# Side-chain choices in a minibinder against an XRE family regulator

How should a small protein cover a surface that mixes oily side chains, charged groups and exposed backbone? Nonpolar groups need shelter from water, while polar groups need partners to replace the water they lose. This is the problem posed by a site made of helices and loops on an XRE family transcriptional regulator from Betaproteobacteria.

Target sequence: MFRAPRPAQLPHLHSLLDNIGRNDADLAKFLDISPRTLGSYRSKGQAPRVVMLSLFWESTWGQSAANCDAVNWGRLQFQENAMLKRQVAKLQRQILELEKALAEVDKAANSPIFDVR

Starting minibinder, 94 residues: SNIPPNVLRSLHVVFPYEEDGEKRAVVLDLFYFENGEVEARMREIPLEDAERYVRELEELGENIIVVDGLSRKDNKIFARIMAKIFERRMKARQ

This is the structural model for those sequences.
């Protein structure tokens, strides 16, 4: 489990913007805010927590903090294994259900002659 | 199941918040599939249900991020941005 950084633990707004390096119009579209609003944040040197967190996760620091390159490779292999384990468990349950259903058919096969096979 | 079949990567983001004395959470589930598709699921549930879900995910060894200290509105905004970032990151590794 990873907890998102608190505001005091985040780089300054200008450092985040410089690290990301996207023009303000493109970044504003990414953040779903107006370019005027983003320009206001840049001028003031501060932004709401939601914006600061969004910029952090877009930055190379957010990528590094999650160990994205090395951890993503390990997570990919782990997730493939987890998917296969879930599929096996599902198939095992289906086999048990079919075995149970076959047992019920065997009981029905001992029924009166009107149970034509 | 809580995790669809054929998922290569997943990310689960939980946003605890309190509104009018009620403890709730936004839960964002992000799935990247073998066929290159990305699915995002977002729901708002009682915090206790979200905590139960997190325990289930931890038992499965899934990836969980907790984001606290945001309002309900800001949780939804950030969840959409996280979905964009996740999609780009996961596709870049193909």
């Amino acid at each position: 489990m990873f907890r998102a950084p608190r505001p005091a633990q985040l780089p300054h707004l200008h450092s985040l913007l410089d690290n990301i390096g996207r023009n303000d119009a493109d970044l504003a579209k990414f953040l779903d805010i107006s370019p005027r609003t983003l320009g206001s944040y840049r001028s003031k040197g501060q932004a709401p927590r939601v914006v600061m967190l969004s910029l952090f996760w877009e930055s190379t620091w957010g990528q590094s903090a999650a160990n994205c390159d090395a951890v993503n490779w390990g997570r990919l292999q782990f997730q493939e294994n987890a998917m296969l384990k879930r599929q096996v468990a599902k198939l095992q349950r289906q086999i048990l259900e079919l075995e149970k259903a076959l047992a019920e058919v065997d009981k029905a096969a001992n029924s009166p002659i009107f149970d034509v096979r | 199941s809580n995790i669809p079949p054929n998922v290569l990567r997943s990310l689960h983001v939980v946003f605890p918040y309190e509104e009018d004395g009620e403890k709730r959470a936004v839960v964002l589930d992000l799935f990247y599939f073998e066929n290159g598709e990305v699915e995002a699921r977002m729901r708002e549930i009682p915090l206790e249900d979200a905590e139960r879900y997190v325990r289930e995910l931890e038992e499965l060894g899934e990836n969980i991020i907790v984001v606290d200290g945001l309002s309900r509105k800001d949780n939804k905004i950030f969840a959409r941005i996280m979905a964009k970032i996740f999609e780009r990151r996961m596709k870049a590794r193909q």

All structures and binding changes described here come from computation, not from laboratory measurement. Each design makes one mutation in the parent, meaning the best binder so far. At the outset, the binder meets the target mainly through its fourth strand, its second helix and the loop between them.

## Design 1: p.Val54Ile

Problem: Explain whether p.Val54Ile, in the binder's first helix, gains or loses predicted affinity compared with the parent.

Solution: Neither; predicted affinity is about the same. Valine only grazes target Met1, and isoleucine does likewise despite its extra carbon. Binder Leu70 loses contact with target Val50, and binder Ile81 with target Leu31, at no evident cost. The parent stays.

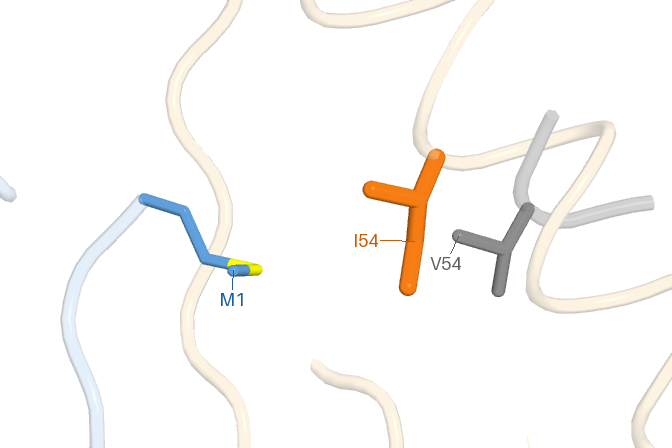
The p.Val54Ile mutation beside target Met1, with the old side chain gray, the new one orange and the target blue. Throughout, dashed lines are the polar contacts of just the one model drawn; the description keeps to bonds found in a majority of the models.

## Design 2: p.Phe78Arg

Problem: Is p.Phe78Arg, in the binder's second helix, expected to enhance or reduce affinity?

Solution: It is expected to reduce affinity greatly. Phenylalanine rests against target Val50, Leu53, Ser54 and Trp57, a largely nonpolar patch. The arginine variant cannot be placed reliably, so its contacts are unknown, but burying a charge here would probably be costly. The mutation is dropped.

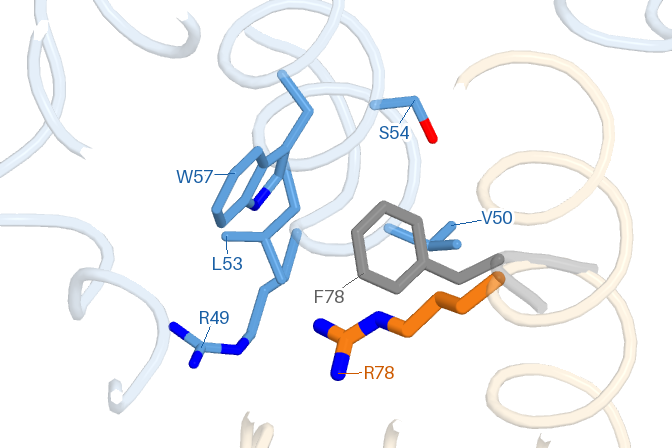
The p.Phe78Arg variant laid onto the parent's pose, with target Arg49, Val50, Leu53, Ser54 and Trp57.

## Design 3: p.Leu8Val

Problem: Assess whether p.Leu8Val, in the binder's first strand, is likely to gain or lose affinity.

Solution: Likely neither; modelled affinity holds. Neither leucine nor the smaller valine touches the target consistently, so the interface appears indifferent to this exchange. The parent keeps leucine.

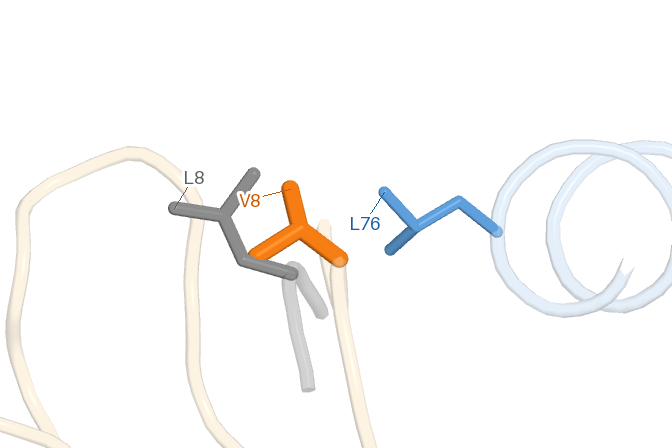
The p.Leu8Val mutation, with the parent laid onto the new pose and target Leu76 drawn.

## Design 4: p.Asp74Glu

Problem: Would p.Asp74Glu, in the second helix, hurt how this binder sticks to the target?

Solution: No, it is predicted to help a great deal. Aspartate touches target Val50. Glutamate keeps that contact, lies against target Arg49 and forms a salt bridge with it, suggesting that the extra methylene brings the same charge within reach of a partner.

The pose shifts as well. Binder Asp68 gives up its salt bridge to target Arg3 and its backbone hydrogen bond to target Arg49, and binder Leu70 leaves target Val50. Despite these losses, this design becomes the parent.

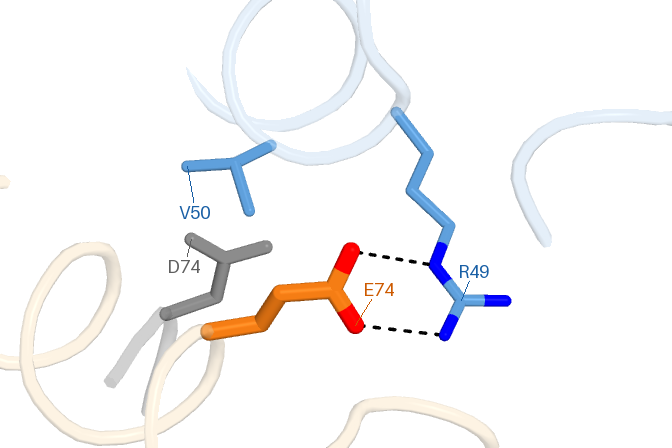
The p.Asp74Glu mutation with target Arg49 and Val50.

## Design 5: p.Val54Ile

Problem: Explain whether p.Val54Ile raises or lowers predicted affinity now that the parent carries Glu74.

Solution: Neither; predicted affinity is again conserved. Both side chains still only brush target Met1 from the first helix, probably too lightly for the difference to matter. Valine stays.

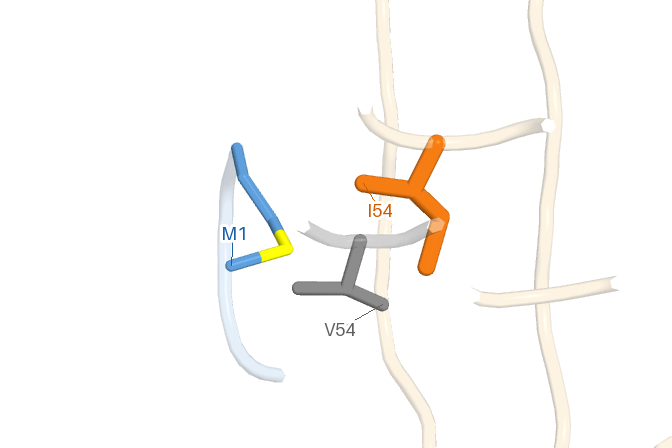
The p.Val54Ile mutation with target Met1.

## Design 6: p.Phe86Trp

Problem: Is p.Phe86Trp, in the binder's second helix, expected to be affinity-enhancing or affinity-reducing?

Solution: It is expected to be reducing. In the parent, phenylalanine nestles against target Trp57 and Ala66. Tryptophan makes no lasting contact, perhaps because its larger ring does not fit the same space. Binder Glu74 also loses its packing and salt bridge with target Arg49. Phenylalanine is retained.

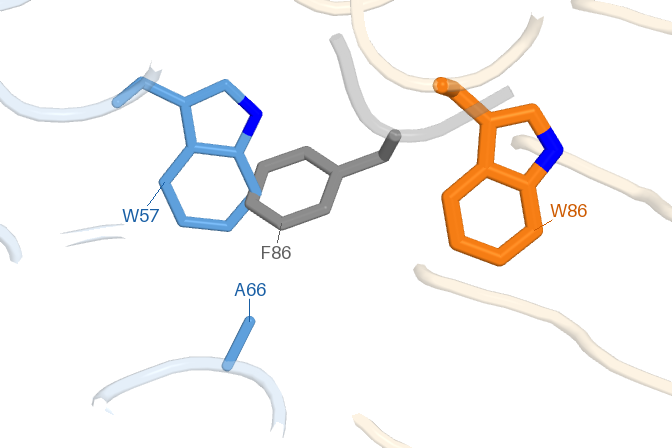
The p.Phe86Trp mutation with target Trp57 and Ala66.

## Design 7: p.Arg88Tyr

Problem: Assess whether a binder with p.Arg88Tyr in its second helix is likely to gain or lose affinity.

Solution: A large loss is predicted. Arginine forms a salt bridge with target Glu58, although it also sits near the positive charge of target Arg22. Tyrosine finds no stable partner, while binder Val67 loses contact with target Ala4, and binder Ile85 with target Glu58. The bridge seems to be worth more than any relief from repulsion. The parent stands.

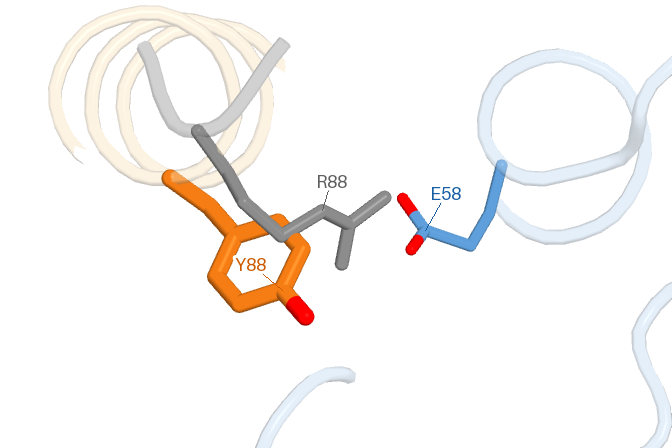
The p.Arg88Tyr mutation with target Glu58.

## Design 8: p.Arg80Tyr

Problem: Would p.Arg80Tyr, in the second helix, weaken the binder's hold on the target?

Solution: Yes, it is predicted to weaken it severely. Arginine makes a salt bridge with target Asp32, whereas neutral tyrosine has no persistent contact. Binder Glu74 also loses its bridge and packing with target Arg49, and binder Phe86 leaves target Trp57. The original charge pair may therefore help seat the whole helix. Arginine stays.

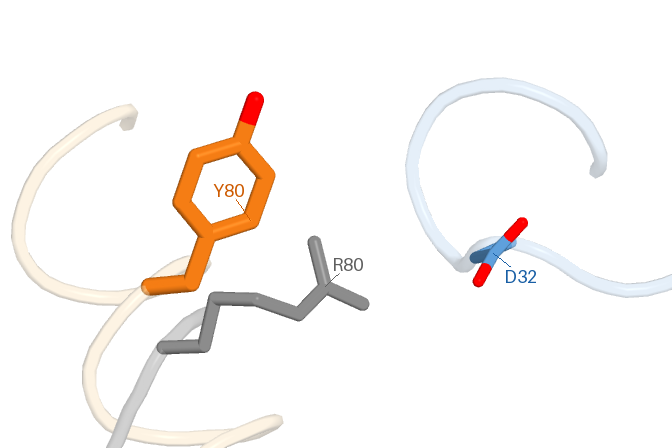
The p.Arg80Tyr mutation with target Asp32.

## Design 9: p.Ile3Ser

Problem: Explain whether p.Ile3Ser, in a loop near the binder's N-terminus, gains or loses predicted affinity.

Solution: It loses a great deal of predicted affinity. Isoleucine only skims target Gln79 and serine makes no regular contact, which hardly explains so large an effect. The pose shifts, and packing is lost between binder Glu74 and target Arg49, and between binder Phe86 and target Trp57. The cause may be indirect. The mutation is set aside.

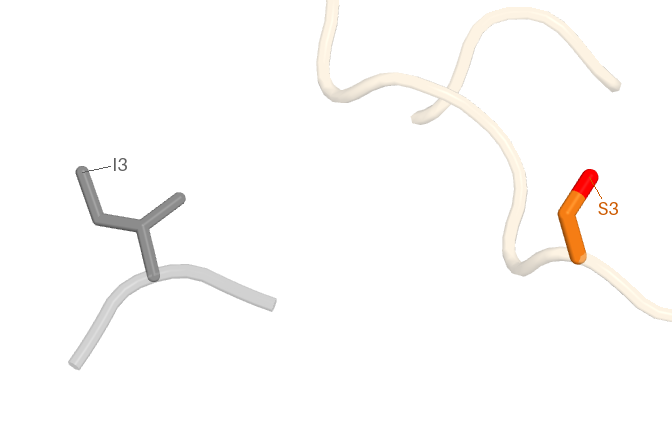
The p.Ile3Ser mutation, with the parent laid onto the new pose and no target residue close enough to draw.

## Design 10: p.Phe78Trp

Problem: Should p.Phe78Trp, in the binder's second helix, be expected to enhance or reduce affinity?

Solution: A large reduction is expected. In this parent, phenylalanine lies against target Leu53, Ser54 and Trp57. No trustworthy arrangement emerges for the tryptophan variant. Since tryptophan is also aromatic and largely nonpolar, excess bulk is a plausible cause. The parent is unchanged.

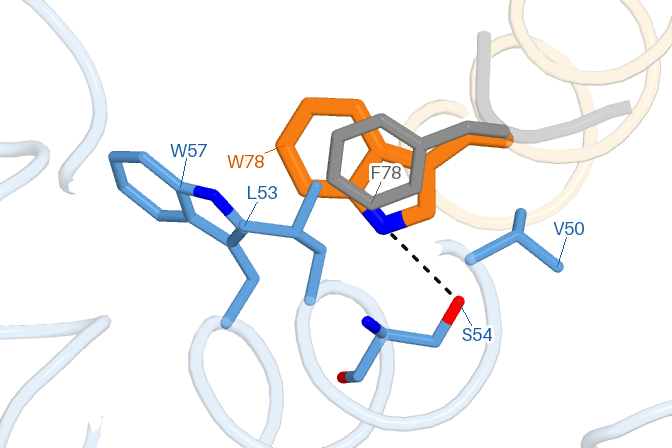
The p.Phe78Trp mutation with target Val50, Leu53, Ser54 and Trp57.

## Design 11: p.Glu62Gln

Problem: Assess whether p.Glu62Gln, in a binder loop, is likely to raise or lower affinity.

Solution: Likely neither; computed affinity stays about level. The mutation removes a charge while preserving shape, and neither residue engages the target steadily, so there is no interface salt bridge to lose. Glutamate remains.

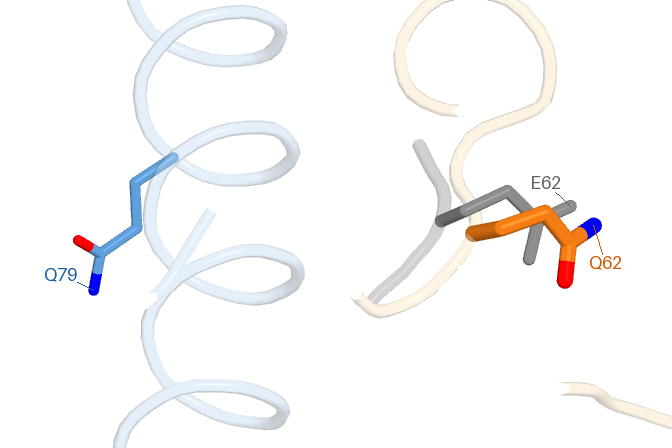
The p.Glu62Gln mutation with target Gln79.

## Design 12: p.Glu74Tyr

Problem: Would p.Glu74Tyr, in the second helix, hurt the binder's grip on the target?

Solution: Yes, it is predicted to hurt badly. Tyrosine keeps the contact with target Val50 but loses glutamate's packing and salt bridge with target Arg49. Binder Asp68 regains its backbone hydrogen bond to that arginine without making up the difference. Aspartate and tyrosine both lack the bridge and both fare far worse than glutamate, which strengthens the inference that it matters. Glutamate is kept.

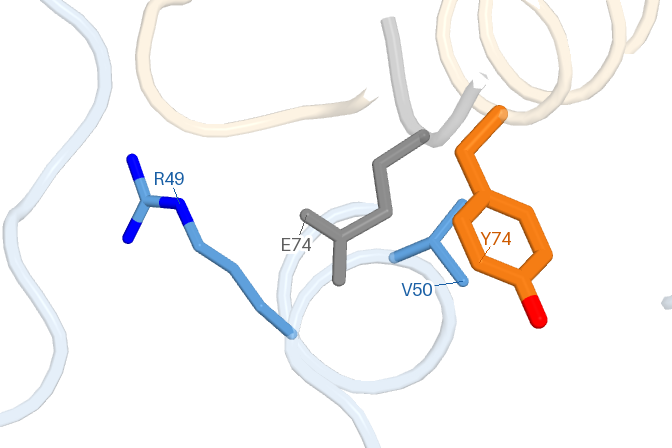
The p.Glu74Tyr mutation with target Arg49 and Val50.

## Design 13: p.Phe78Leu

Problem: Explain whether p.Phe78Leu, in the binder's second helix, gains or loses predicted affinity against the parent.

Solution: It gains predicted affinity. Leucine keeps phenylalanine's contacts with target Leu53 and Ser54 but no longer reaches target Trp57, so contacts alone do not explain the gain. Together with the arginine and tryptophan results, it suggests that a compact, nonpolar side chain fits this patch most comfortably. This design becomes the parent, carrying Glu74 and Leu78.

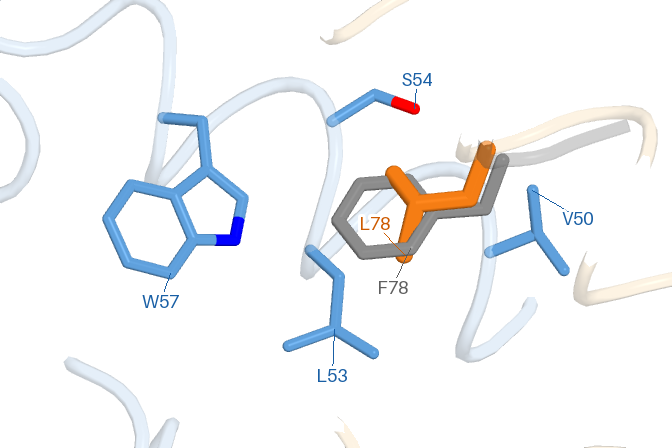
The p.Phe78Leu mutation with target Val50, Leu53, Ser54 and Trp57.

## Design 14: p.Ile85Trp

Problem: Is p.Ile85Trp, in the binder's second helix, expected to enhance affinity or reduce it?

Solution: It is expected to reduce it sharply. Isoleucine sits against target Phe30, Trp57 and Glu58. Tryptophan trades target Glu58 for Ala66 and adds a hydrogen bond to the backbone of target Trp57. Binder Lys84 gains a hydrogen bond to the backbone of target Lys29 and a salt bridge with target Asp32, and binder Arg89 gains a hydrogen bond to target Gln63.

However, binder Phe86 loses target Trp57 and Ala66, and binder Arg89 loses its bond to the backbone of target Trp57. The large ring may displace neighbors whose contacts are worth more than the new ones. Isoleucine stays.

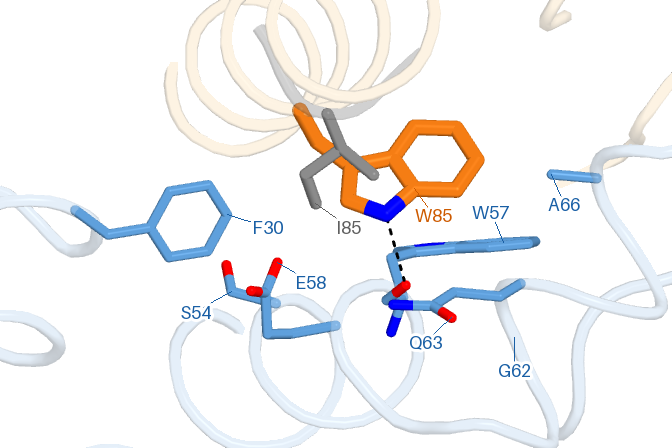
The p.Ile85Trp mutation with target residues including Phe30, Trp57, Glu58 and Ala66.

## Design 15: p.Arg88Leu

Problem: Assess whether p.Arg88Leu, in the binder's second helix, is likely to gain or lose affinity.

Solution: It is predicted to lose affinity. Leucine cannot replace arginine's salt bridge with target Glu58 and makes no sustained contact of its own. Binder Arg89 also loses a hydrogen bond to the backbone of target Ser59. As with tyrosine, the result suggests that positive charge is useful here even with target Arg22 nearby. Arginine is retained.

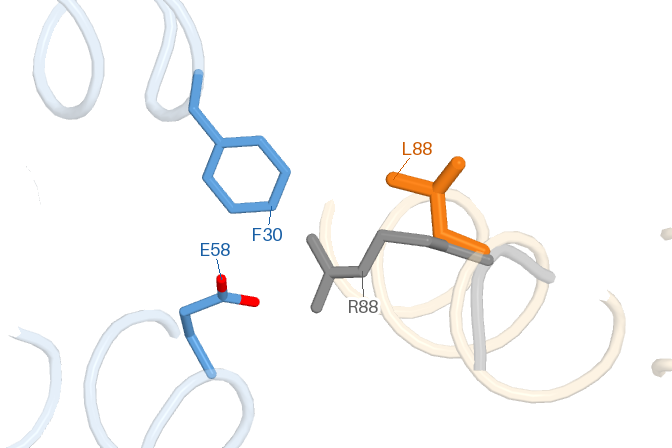
The p.Arg88Leu mutation with target Phe30 and Glu58.

## Design 16: p.Ile65Leu

Problem: Would p.Ile65Leu, in the fourth strand, hurt how the binder sticks?

Solution: Yes, it is predicted to hurt. Isoleucine touches target Phe2, Trp57 and Ala66, while leucine keeps only Phe2 and Trp57. The pose shifts, and binder Asp68 recovers its salt bridge with target Arg3 without offsetting the loss. Isoleucine branches closer to the backbone, which may suit both the strand and this nonpolar cluster. The parent is kept.

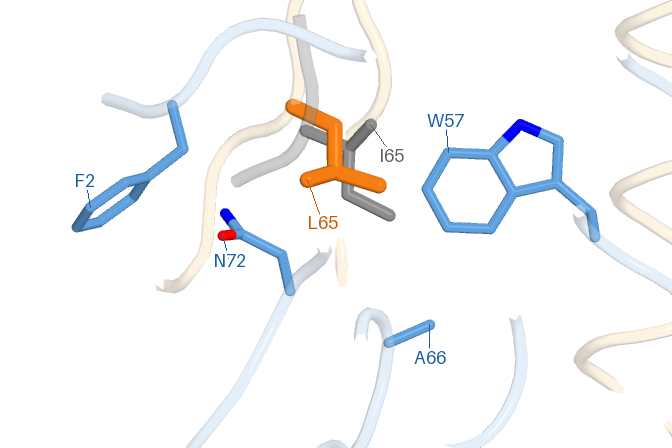
The p.Ile65Leu mutation with target Phe2, Trp57, Ala66 and Asn72.

## The binder with p.Asp74Glu and p.Phe78Leu

Design 13 is the best overall. Its predicted binding is far better than that of the starting binder, and its interface is modelled with confidence.

Final sequence: SNIPPNVLRSLHVVFPYEEDGEKRAVVLDLFYFENGEVEARMREIPLEDAERYVRELEELGENIIVVDGLSRKENKILARIMAKIFERRMKARQ

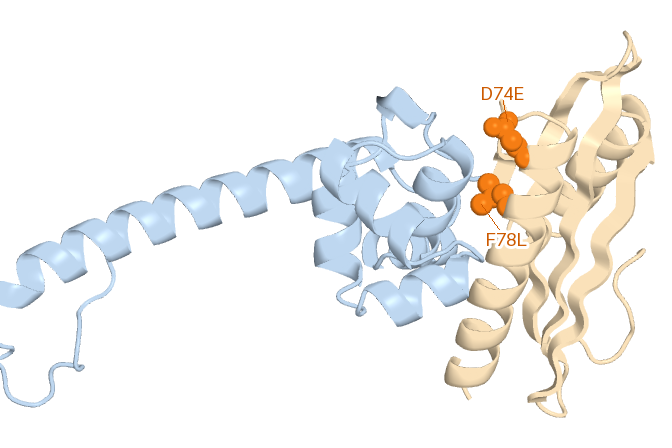
The whole final complex, with the target pale blue, the binder pale orange and the side chains changed by p.Asp74Glu and p.Phe78Leu as orange spheres.

## What this target wants from a binder

The predictions favor a strand paired with the target's N-terminal segment. Binder Ile64 and Val66 form backbone hydrogen bonds there, while binder Ile65, preferred over leucine, packs against target Phe2, Trp57 and Ala66.

Along the second helix, they favor nonpolar side chains of the appropriate size. Binder Leu78 meets target Leu53 and Ser54, binder Ile85 meets target Phe30, Trp57 and Glu58, and binder Phe86 meets target Trp57 and Ala66. Binder Ile77, Ile81 and Met82 extend this face, although no mutation tests them.

Around that core, the predictions favor charges that reach their partners: binder Glu74 to target Arg49, binder Arg80 to target Asp32, and binder Arg88 to target Glu58.

They argue against uncharged replacements in those salt bridges, arginine at binder position 78, and tryptophan at binder positions 78, 85 or 86. Conservative mutations at binder positions 8, 54 and 62 make little predicted difference. Sparse contact does not guarantee such freedom, however, since the predictions strongly favor isoleucine over serine at binder position 3.